# Shaping an antibody against a histidine-containing protein

The target is a histidine-containing protein, classed as a transferase; the sequence here may be one domain of it. The site spans a largely hydrophobic helical patch and neighbouring strands bearing charged side chains.

Target sequence: MIEFKVCIKSTDDANKFVQKNSRFKDYDGDYIFGRYVIDFCSILGVLSVGIGKPCRVIYHCDNIELCNKYKEAIKEWIVEE

Starting antibody variable domains: VH: EVQLVESGGGLVQPGGSLRLSCAASGFTEPPPQSSWVRQAPGKGLEWVATILRVEGITYYLDSVKGRFTISRDSSKNTLYLQMNSLRAEDTAVYYCAPDGPDGFFYWGQGTLVTVSS VL: DIQMTQSPSSLSASVGDRVTITCKASQNIRRWLAWYQQKPGKAPKTLIYLSSTLHTGVPSRFSGSGSGTDFTLTISSLQPEDFATYFCLQARDVPFTFGQGTKVEIK

Predicted starting complex, target first:
């Protein structure tokens, strides 16, 4: 499993983010803000919990190569701690 | 404590209009979404519309799209449902549900809308 | 649209019985499933969300399980105040859809 901090800054970015996540849905992914845990493939969920805030994304995959591909796919939204 | 008070229901003829209101108080944080859910007499629950706090994005049940408009006045903590071109099948108790994307946690007591000649 | 099929549509039970109600989704909704209790003339009351998380103040005799398409609400020892209609809700995507309900009646 791998975790990142991400920041989705616009509605367009939210759509892109969810579209990219849909290519990785063989394993579960969670988008987390505060108490809210959202399916990372849910555009309504991602939009609902807010835009412009740091959130956590967790990809529940043990395959290192697939985790690296996922990191590369979402790298434009990853923020440093 | 969270309190929700729906109002604006009543008897109306087909083709008529009503505006429902839901006054909310007691939230420590603004809910990320607010919805209307209805229940026809003796029937199950049916989601009607949702408005997101972020950017005011709206979603509607197909059968009410174009006739109903969900809106929110954040300064009054009030959710609205403007219902136009009402039909007999819109007869129901309407509940407001200001909640998160993980479910409807708070429900008002409902306001009855009756559409009949 | 995601359809929710709830069963049974009604059941009769005695105080103290273990009651199980099921809900099946037409698509994978992971854990985005909630359960509600409604008594006649009253608004629904939230029991469970995220498939298995008890809402604040809900008695521990209520439990939920399942993920994906098959979900279960269990009342471990039925109490007199539990005679009501129970609904499931998929909360994953619009249109949000409810099961048709399960009426739990006293035997």
């Amino acid at each position: 499993m791998i975790e990142f901090k991400v920041c989705i800054k616009s509605t367009d970015d939210a759509n892109k983010f969810v579209q990219k996540n849909s290519r990785f849905k063989d394993y579960d992914g969670d988008y987390i803000f505060g108490r809210y845990v959202i399916d990372f493939c849910s555009i309504l969920g991602v939009l609902s919990v807010g835009i412009g805030k740091p959130c956590r994304v967790i990809y529940h995959c043990d395959n290192i190569e697939l985790c690296n591909k996922y990191k590369e796919a979402i790298k434009e939204w990853i923020v440093e701690e | 404590e969270v309190q929700l008070v729906e109002s604006g229901g009543g008897l109306v003829q087909p083709g008529g209009s009503l505006r429902l209101s839901c006054a909310a108080s007691g939230f420590t944080e603004p809910p990320p979404q607010s919805s209307w859910v209805r229940q026809a007499p003796g029937k199950g629950l049916e989601w009607v519309a949702t408005i997101l706090r972020v950017e005011g994005i709206t979603y509607y049940l197909d059968s009410v799209k174009g006739r109903f408009t969900i809106s929110r006045d954040s300064s009054k903590n009030t959710l609205y449902l403007q219902m136009n071109s009402l039909r007999a099948e819109d007869t129901a108790v309407y509940y407001c549900a200001p909640d998160g994307p993980d479910g409807f946690f708070y429900w008002g007591q409902g306001t009855l809308v009756t559409v009949s000649s | 649209d995601i359809q929710m099929t709830q069963s049974p549509s009604s059941l009769s039970a005695s105080v103290g019985d273990r009651v199980t109600i099921t809900c099946k989704a037409s698509q994978n909704i992971r854990r985005w499933l909630a359960w509600y209790q409604q008594k006649p003339g009253k608004a629904p009351k939230t029991l469970i969300y995220l498939s298995s998380t008890l809402h604040t103040g809900v008695p521990s005799r209520f439990s939920g399980s399942g993920s994906g398409t098959d979900f279960t609400l269990t009342i471990s020892s039925l109490q007199p105040e539990d005679f009501a209609t129970y609904f499931c809700l998929q909360a994953r995507d619009v249109p949000f859809t409810f099961g048709q309900g399960t009426k739990v009646e006293i035997k």

Numbering runs sequentially along each chain rather than by an antibody scheme. All structures and binding outcomes here are computed predictions, not measurements. Each candidate is made from, and compared with, the best design so far, called the parent.

## Charges along the strands

Does swapping heavy-chain Phe105 to Ile and light-chain Arg30 to Asp sacrifice binding strength? Phe105 rests against target Arg35. Arg30 forms salt bridges with target Asp28, Asp30 and Asp39 and a hydrogen bond to the Gly29 backbone.

Result: Yes, predicted strength drops, and the parent stays. No reliable binding arrangement emerges, but an acid facing three acids would plausibly be repelled.

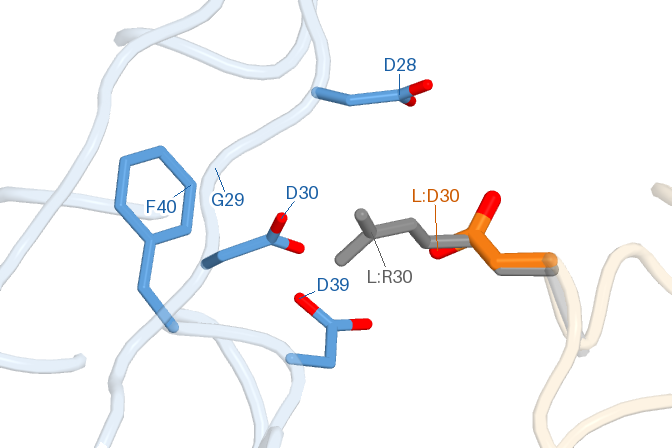
Light-chain Arg30 to Asp, old side chain gray and new orange, with target Asp28, Gly29, Asp30, Asp39 and Phe40 in blue. These views use one predicted model apiece and draw its polar contacts as dashes; a bond that most other predictions lack is treated as absent in the text.

Is affinity lost or gained with heavy-chain Asp102 to Asn and light-chain Arg31 to Gly? The old residues form salt bridges with target Arg35 and Asp30, respectively.

Result: Predicted affinity is gained, and both swaps carry forward. Asn102 and light-chain Trp32 now hydrogen-bond to the backbone of target Val37. Gly31 makes no lasting contact, and light-chain Arg30 loses its bridge to target Asp39. Backbone bonds may be worth more here than the surrendered charge pairs.

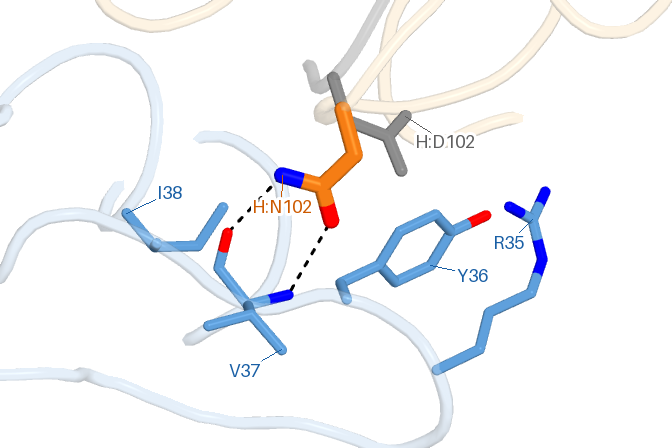
Heavy-chain Asp102 to Asn, with target Arg35, Tyr36, Val37 and Ile38.

## Between helix and strand

Is the binder improved by heavy-chain Gln33 to Tyr and light-chain Phe96 to Tyr? Gln33 hydrogen-bonds to target Ser48, and Phe96 lies against target Leu44.

Result: It appears not; modelled binding worsens. Tyr33 touches Ser48 without the hydrogen bond, while Tyr96 still meets Leu44. The lost bond, or a hydroxyl beside a hydrophobic residue, could be responsible.

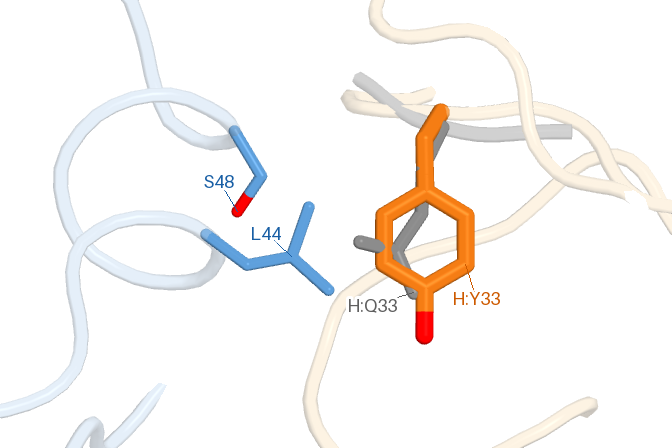
Heavy-chain Gln33 to Tyr, with target Leu44 and Ser48.

Is binding diminished by heavy-chain Gly100 to Lys and light-chain Arg30 to Leu? Gly100 grazes target Tyr36, while Arg30 holds target Asp28, Gly29 and Asp30.

Result: Yes, predicted binding is greatly diminished. The candidate cannot be placed reliably on the target. Leucine cannot pair with acids, and lysine may not fit where glycine does.

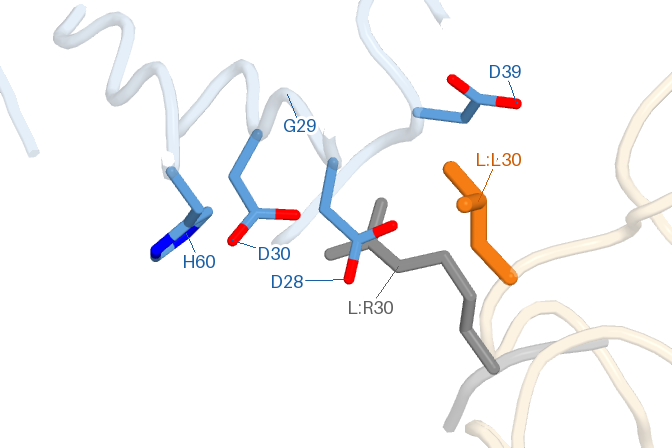
Light-chain Arg30 to Leu, with target Asp28, Gly29, Asp30, Asp39 and His60.

Do heavy-chain Gln33 to Leu and Glu55 to Gly reduce affinity? The old residues hydrogen-bond to target Ser48 and Thr11, respectively.

Result: No, computed affinity seems steady, and the parent stays. Leu33 only brushes target Leu44 and Ser48, and Gly55 loses touch, suggesting that neither bond is essential.

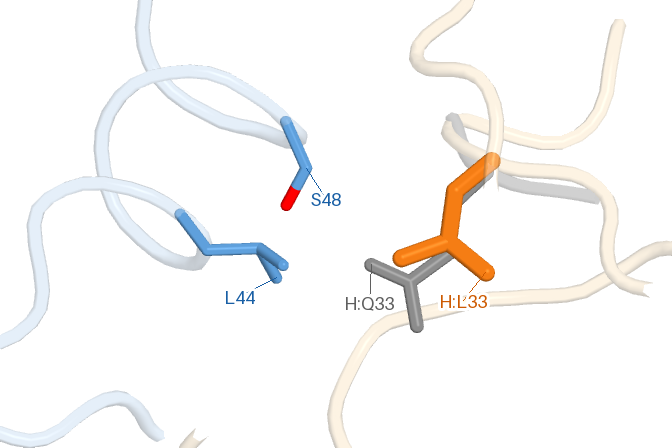
Heavy-chain Gln33 to Leu, with target Leu44 and Ser48.

Does light-chain Trp32 to Phe sacrifice binding strength? This CDR-L1 tryptophan covers target Val37, Ile38 and Asp39 and hydrogen-bonds to the Val37 backbone.

Result: No, predicted strength improves, and the swap is kept. Phe32 covers the same residues without the hydrogen bond, and light-chain Arg30 regains its bridge to target Asp39. The smaller ring may leave room for that pairing.

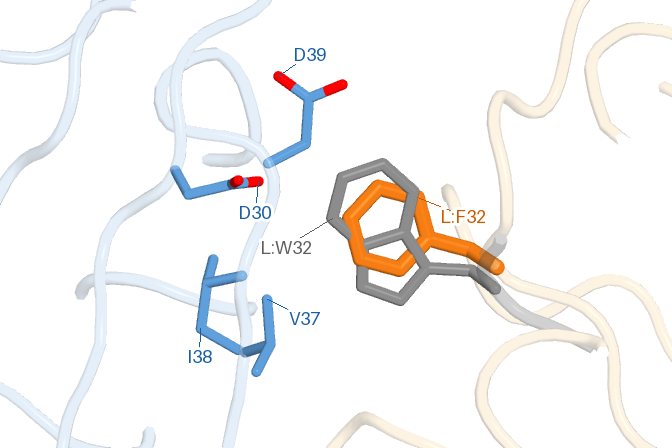
Light-chain Trp32 to Phe, with target Asp30, Val37, Ile38 and Asp39.

Does a candidate with heavy-chain Gln33 to Leu and light-chain Phe96 to Trp lose or gain affinity? In this parent, Gln33 only skims target Leu44 and Ser48, while Phe96 sits against Leu44.

Result: It gains predicted affinity and becomes the parent. Both new residues keep the old partners, so the contacts alone do not explain the gain. Tryptophan may cover Leu44 more fully, though its effect is not isolated.

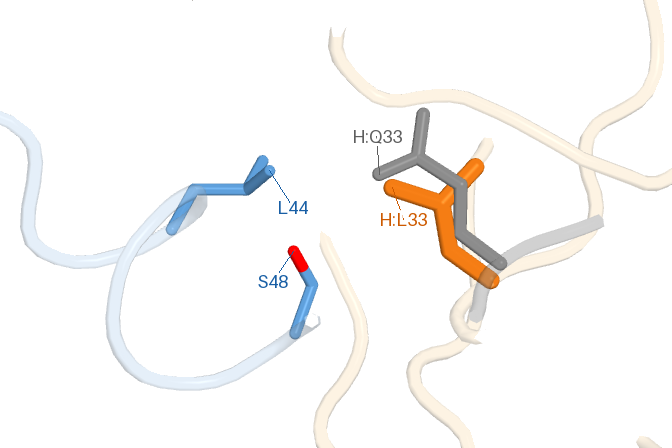
Heavy-chain Gln33 to Leu, beside target Leu44 and Ser48.

Is the binder improved by heavy-chain Gly100 to Pro and Pro101 to Thr? Within CDR-H3, Gly100 lightly touches target Tyr36, and Pro101 nestles among target Tyr36, Ile38 and Val49.

Result: It appears not; modelled binding worsens sharply. Pro100 makes no stable contact. Thr101 hydrogen-bonds to target Ser48 but leaves Val49, and heavy-chain Ile57 leaves target Leu47. Moving the rigid proline probably reshapes the loop, and threonine may suit this hydrophobic spot less well.

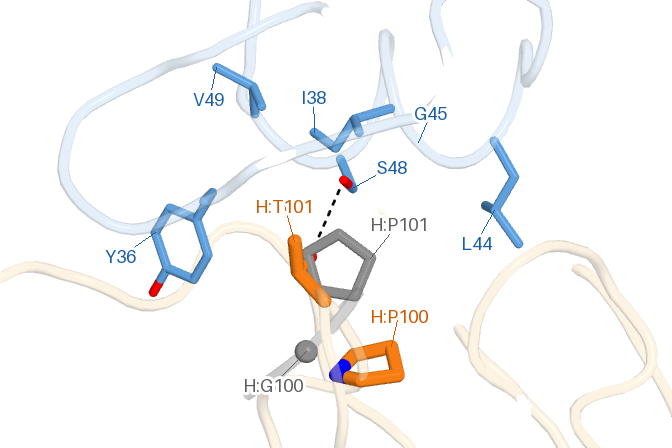
Heavy-chain Gly100 to Pro and Pro101 to Thr, with target Tyr36, Ile38, Leu44, Gly45, Ser48 and Val49.

## Around target Arg35, Val37 and Thr11

Is binding diminished by heavy-chain Gly56 to Asp and light-chain His55 to Trp? Neither old residue contacts the target consistently.

Result: No, predicted binding is enhanced, and both swaps join the parent. Trp55 lies against target Arg35, and heavy-chain Val54 now meets target Leu47. An aromatic ring beside arginine's positive charge is a plausible benefit, although Asp56, itself without steady contact, could help by shifting its loop.

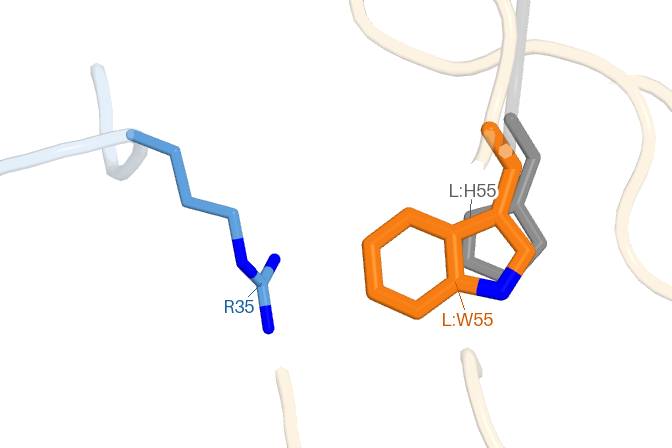
Light-chain His55 to Trp, with target Arg35.

Do heavy-chain Glu55 to Asp and light-chain Gly31 to Phe reduce affinity? Glu55 touches and hydrogen-bonds to target Thr11; Gly31 has no regular partner.

Result: No, computed affinity seems steady, and neither swap is kept. The shorter Asp55 hardly reaches Thr11, while Phe31 meets target Val37. These changes may cancel, or both may matter little.

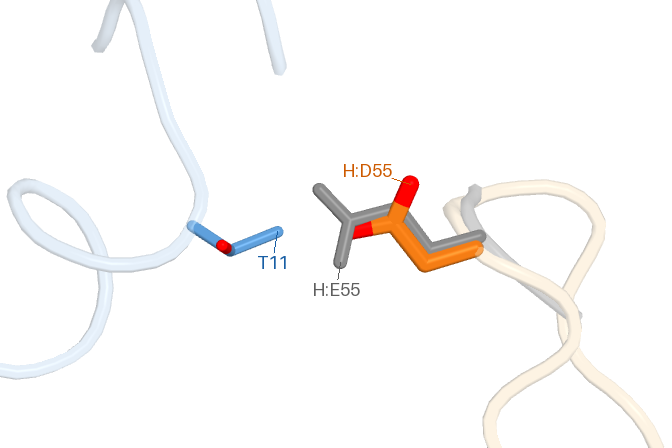
Heavy-chain Glu55 to Asp, with target Thr11.

Do heavy-chain Glu55 to Asp and Phe105 to Asp sacrifice binding strength? Glu55 bonds to target Thr11, and Phe105 leans on target Arg35.

Result: Yes, predicted strength falls. Asp55 again just grazes Thr11. Asp105 forms a salt bridge with Arg35, but heavy-chain Asp99 loses its hydrogen bond to target Tyr36. Since Asp99 also pairs with Arg35, the two acids may interfere with each other.

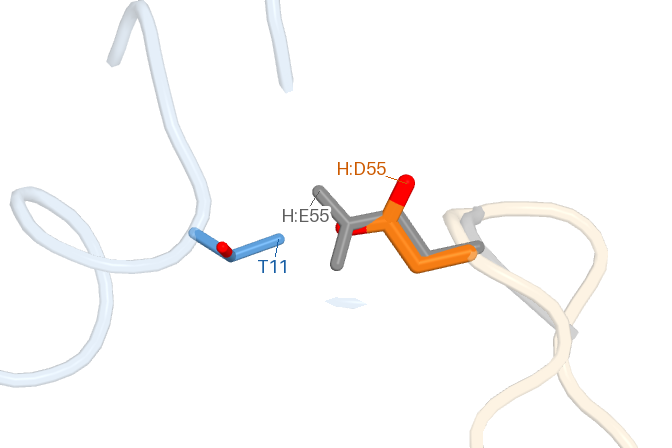
Heavy-chain Glu55 to Asp, beside target Thr11.

Is affinity lost or gained with light-chain Tyr49 to Trp and Leu50 to Glu? Tyr49, in the framework, brushes target Arg35, and Leu50 rests on target Val37.

Result: Predicted affinity declines. Trp49 still only brushes Arg35, and Glu50 stays against Val37. Putting a charge against that hydrophobic side chain is a likely cost, though the bulkier ring may contribute.

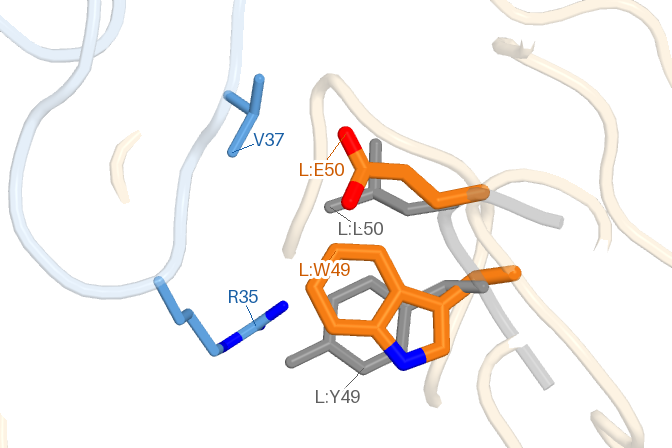
Light-chain Tyr49 to Trp and Leu50 to Glu, with target Arg35 and Val37.

Is the binder improved by heavy-chain Asp99 to Gly and Phe105 to Asp? Both old residues contact target Arg35, and Asp99 also touches and hydrogen-bonds to target Tyr36.

Result: It appears not; modelled binding is about the same, and the parent stays. Gly99 loses those contacts, while Asp105 takes over the salt bridge. Asp105 thus seems tolerated once Asp99 is gone, consistent with Arg35 accommodating one acid better than two.

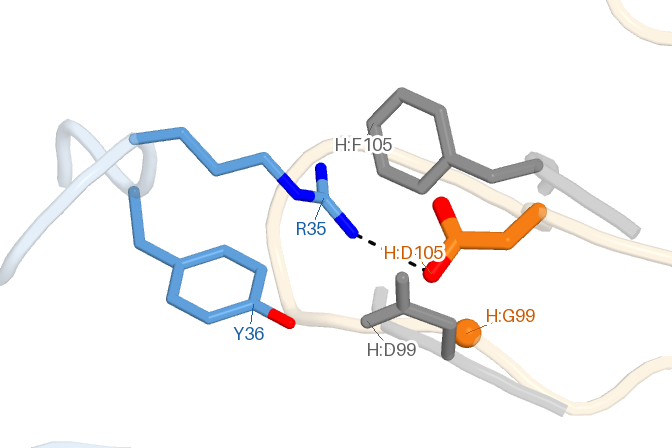
Heavy-chain Asp99 to Gly and Phe105 to Asp, with target Arg35 and Tyr36.

## Target Tyr36, the acidic patch and Leu44

Is binding diminished by heavy-chain Gly100 to Asn and light-chain Arg30 to Met? Gly100 skims target Tyr36; Arg30 pairs with target Asp28, Asp30 and Asp39 and bonds to the Gly29 backbone.

Result: Yes, predicted binding is greatly diminished. Asn100 presses on Tyr36, and Met30 touches Asp28 and Asp39 without salt bridges. Heavy-chain Pro32, Val54 and Glu55 each lose an interaction too. Both the missing charge and a displaced heavy chain may contribute.

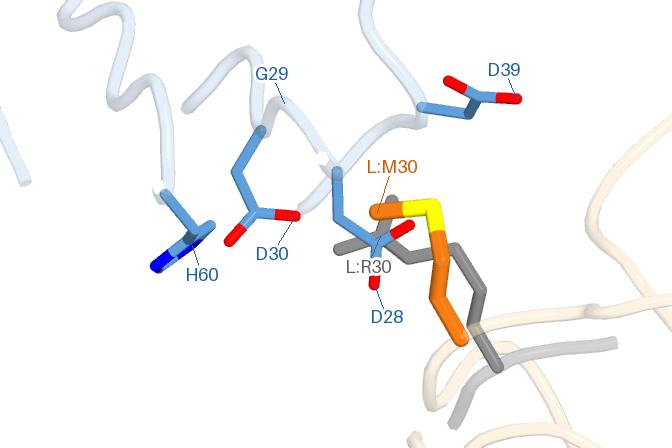
Light-chain Arg30 to Met, with target Asp28, Gly29, Asp30, Asp39 and His60.

Do heavy-chain Asp99 to Gly and light-chain Val94 to Leu reduce affinity? Asp99 engages target Arg35 and Tyr36, while Val94 scarcely reaches target Leu44.

Result: No, computed affinity seems steady, and the parent stays. Gly99 loses contact, but the longer Leu94 settles against Leu44, heavy-chain Phe105 meets Tyr36, and light-chain Tyr49 hydrogen-bonds to Arg35. These gains may offset the loss.

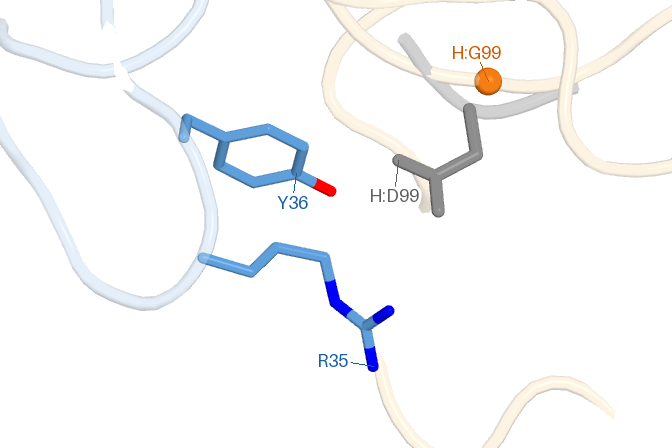
Heavy-chain Asp99 to Gly, with target Arg35 and Tyr36.

## The whole interface

The best design carries heavy-chain Gln33 to Leu, Gly56 to Asp and Asp102 to Asn, with light-chain Arg31 to Gly, Trp32 to Phe, His55 to Trp and Phe96 to Trp. It is predicted to bind far better than the start, and its interface is modelled with confidence.

Final sequence: VH: EVQLVESGGGLVQPGGSLRLSCAASGFTEPPPLSSWVRQAPGKGLEWVATILRVEDITYYLDSVKGRFTISRDSSKNTLYLQMNSLRAEDTAVYYCAPDGPNGFFYWGQGTLVTVSS VL: DIQMTQSPSSLSASVGDRVTITCKASQNIRGFLAWYQQKPGKAPKTLIYLSSTLWTGVPSRFSGSGSGTDFTLTISSLQPEDFATYFCLQARDVPWTFGQGTKVEIK

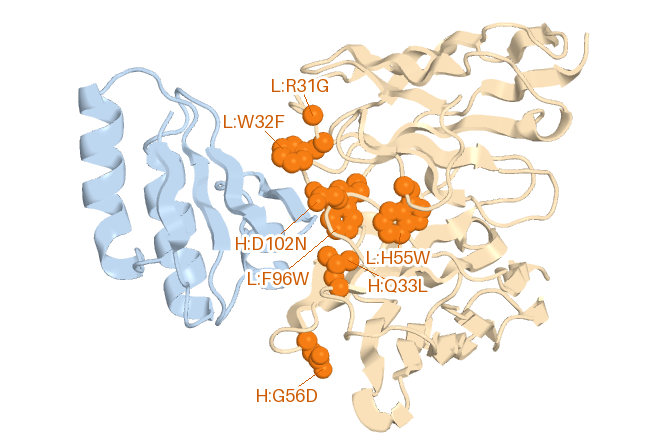
The final complex, target pale blue and binder pale orange, with side chains that differ from the start as orange spheres.

At the target's acidic patch, the predictions favor a positive side chain at light-chain position 30, supported by light-chain Arg92. Along the target's Val37 strand, they favor light-chain Phe32 over tryptophan, the only swap tested alone, alongside hydrophobic light-chain Leu50 and a backbone hydrogen bond from heavy-chain Asn102.

Around target Arg35, the favored arrangement has two aromatic rings, light-chain Trp55 and heavy-chain Phe105, and one acid, heavy-chain Asp99, which seems replaceable. The target's helical patch takes hydrophobic cover from light-chain Trp96 and heavy-chain Pro32, Leu52, Val54, Ile57, Tyr59 and Pro101.

The predictions discourage a second acid at target Arg35, a charge against the side chain of target Val37, and paired tyrosines at heavy-chain 33 and light-chain 96. Above all, they favor keeping light-chain Arg30 and heavy-chain Gly100 and Pro101: every candidate altering any of them fares worse, although the paired swaps leave each residue's share uncertain.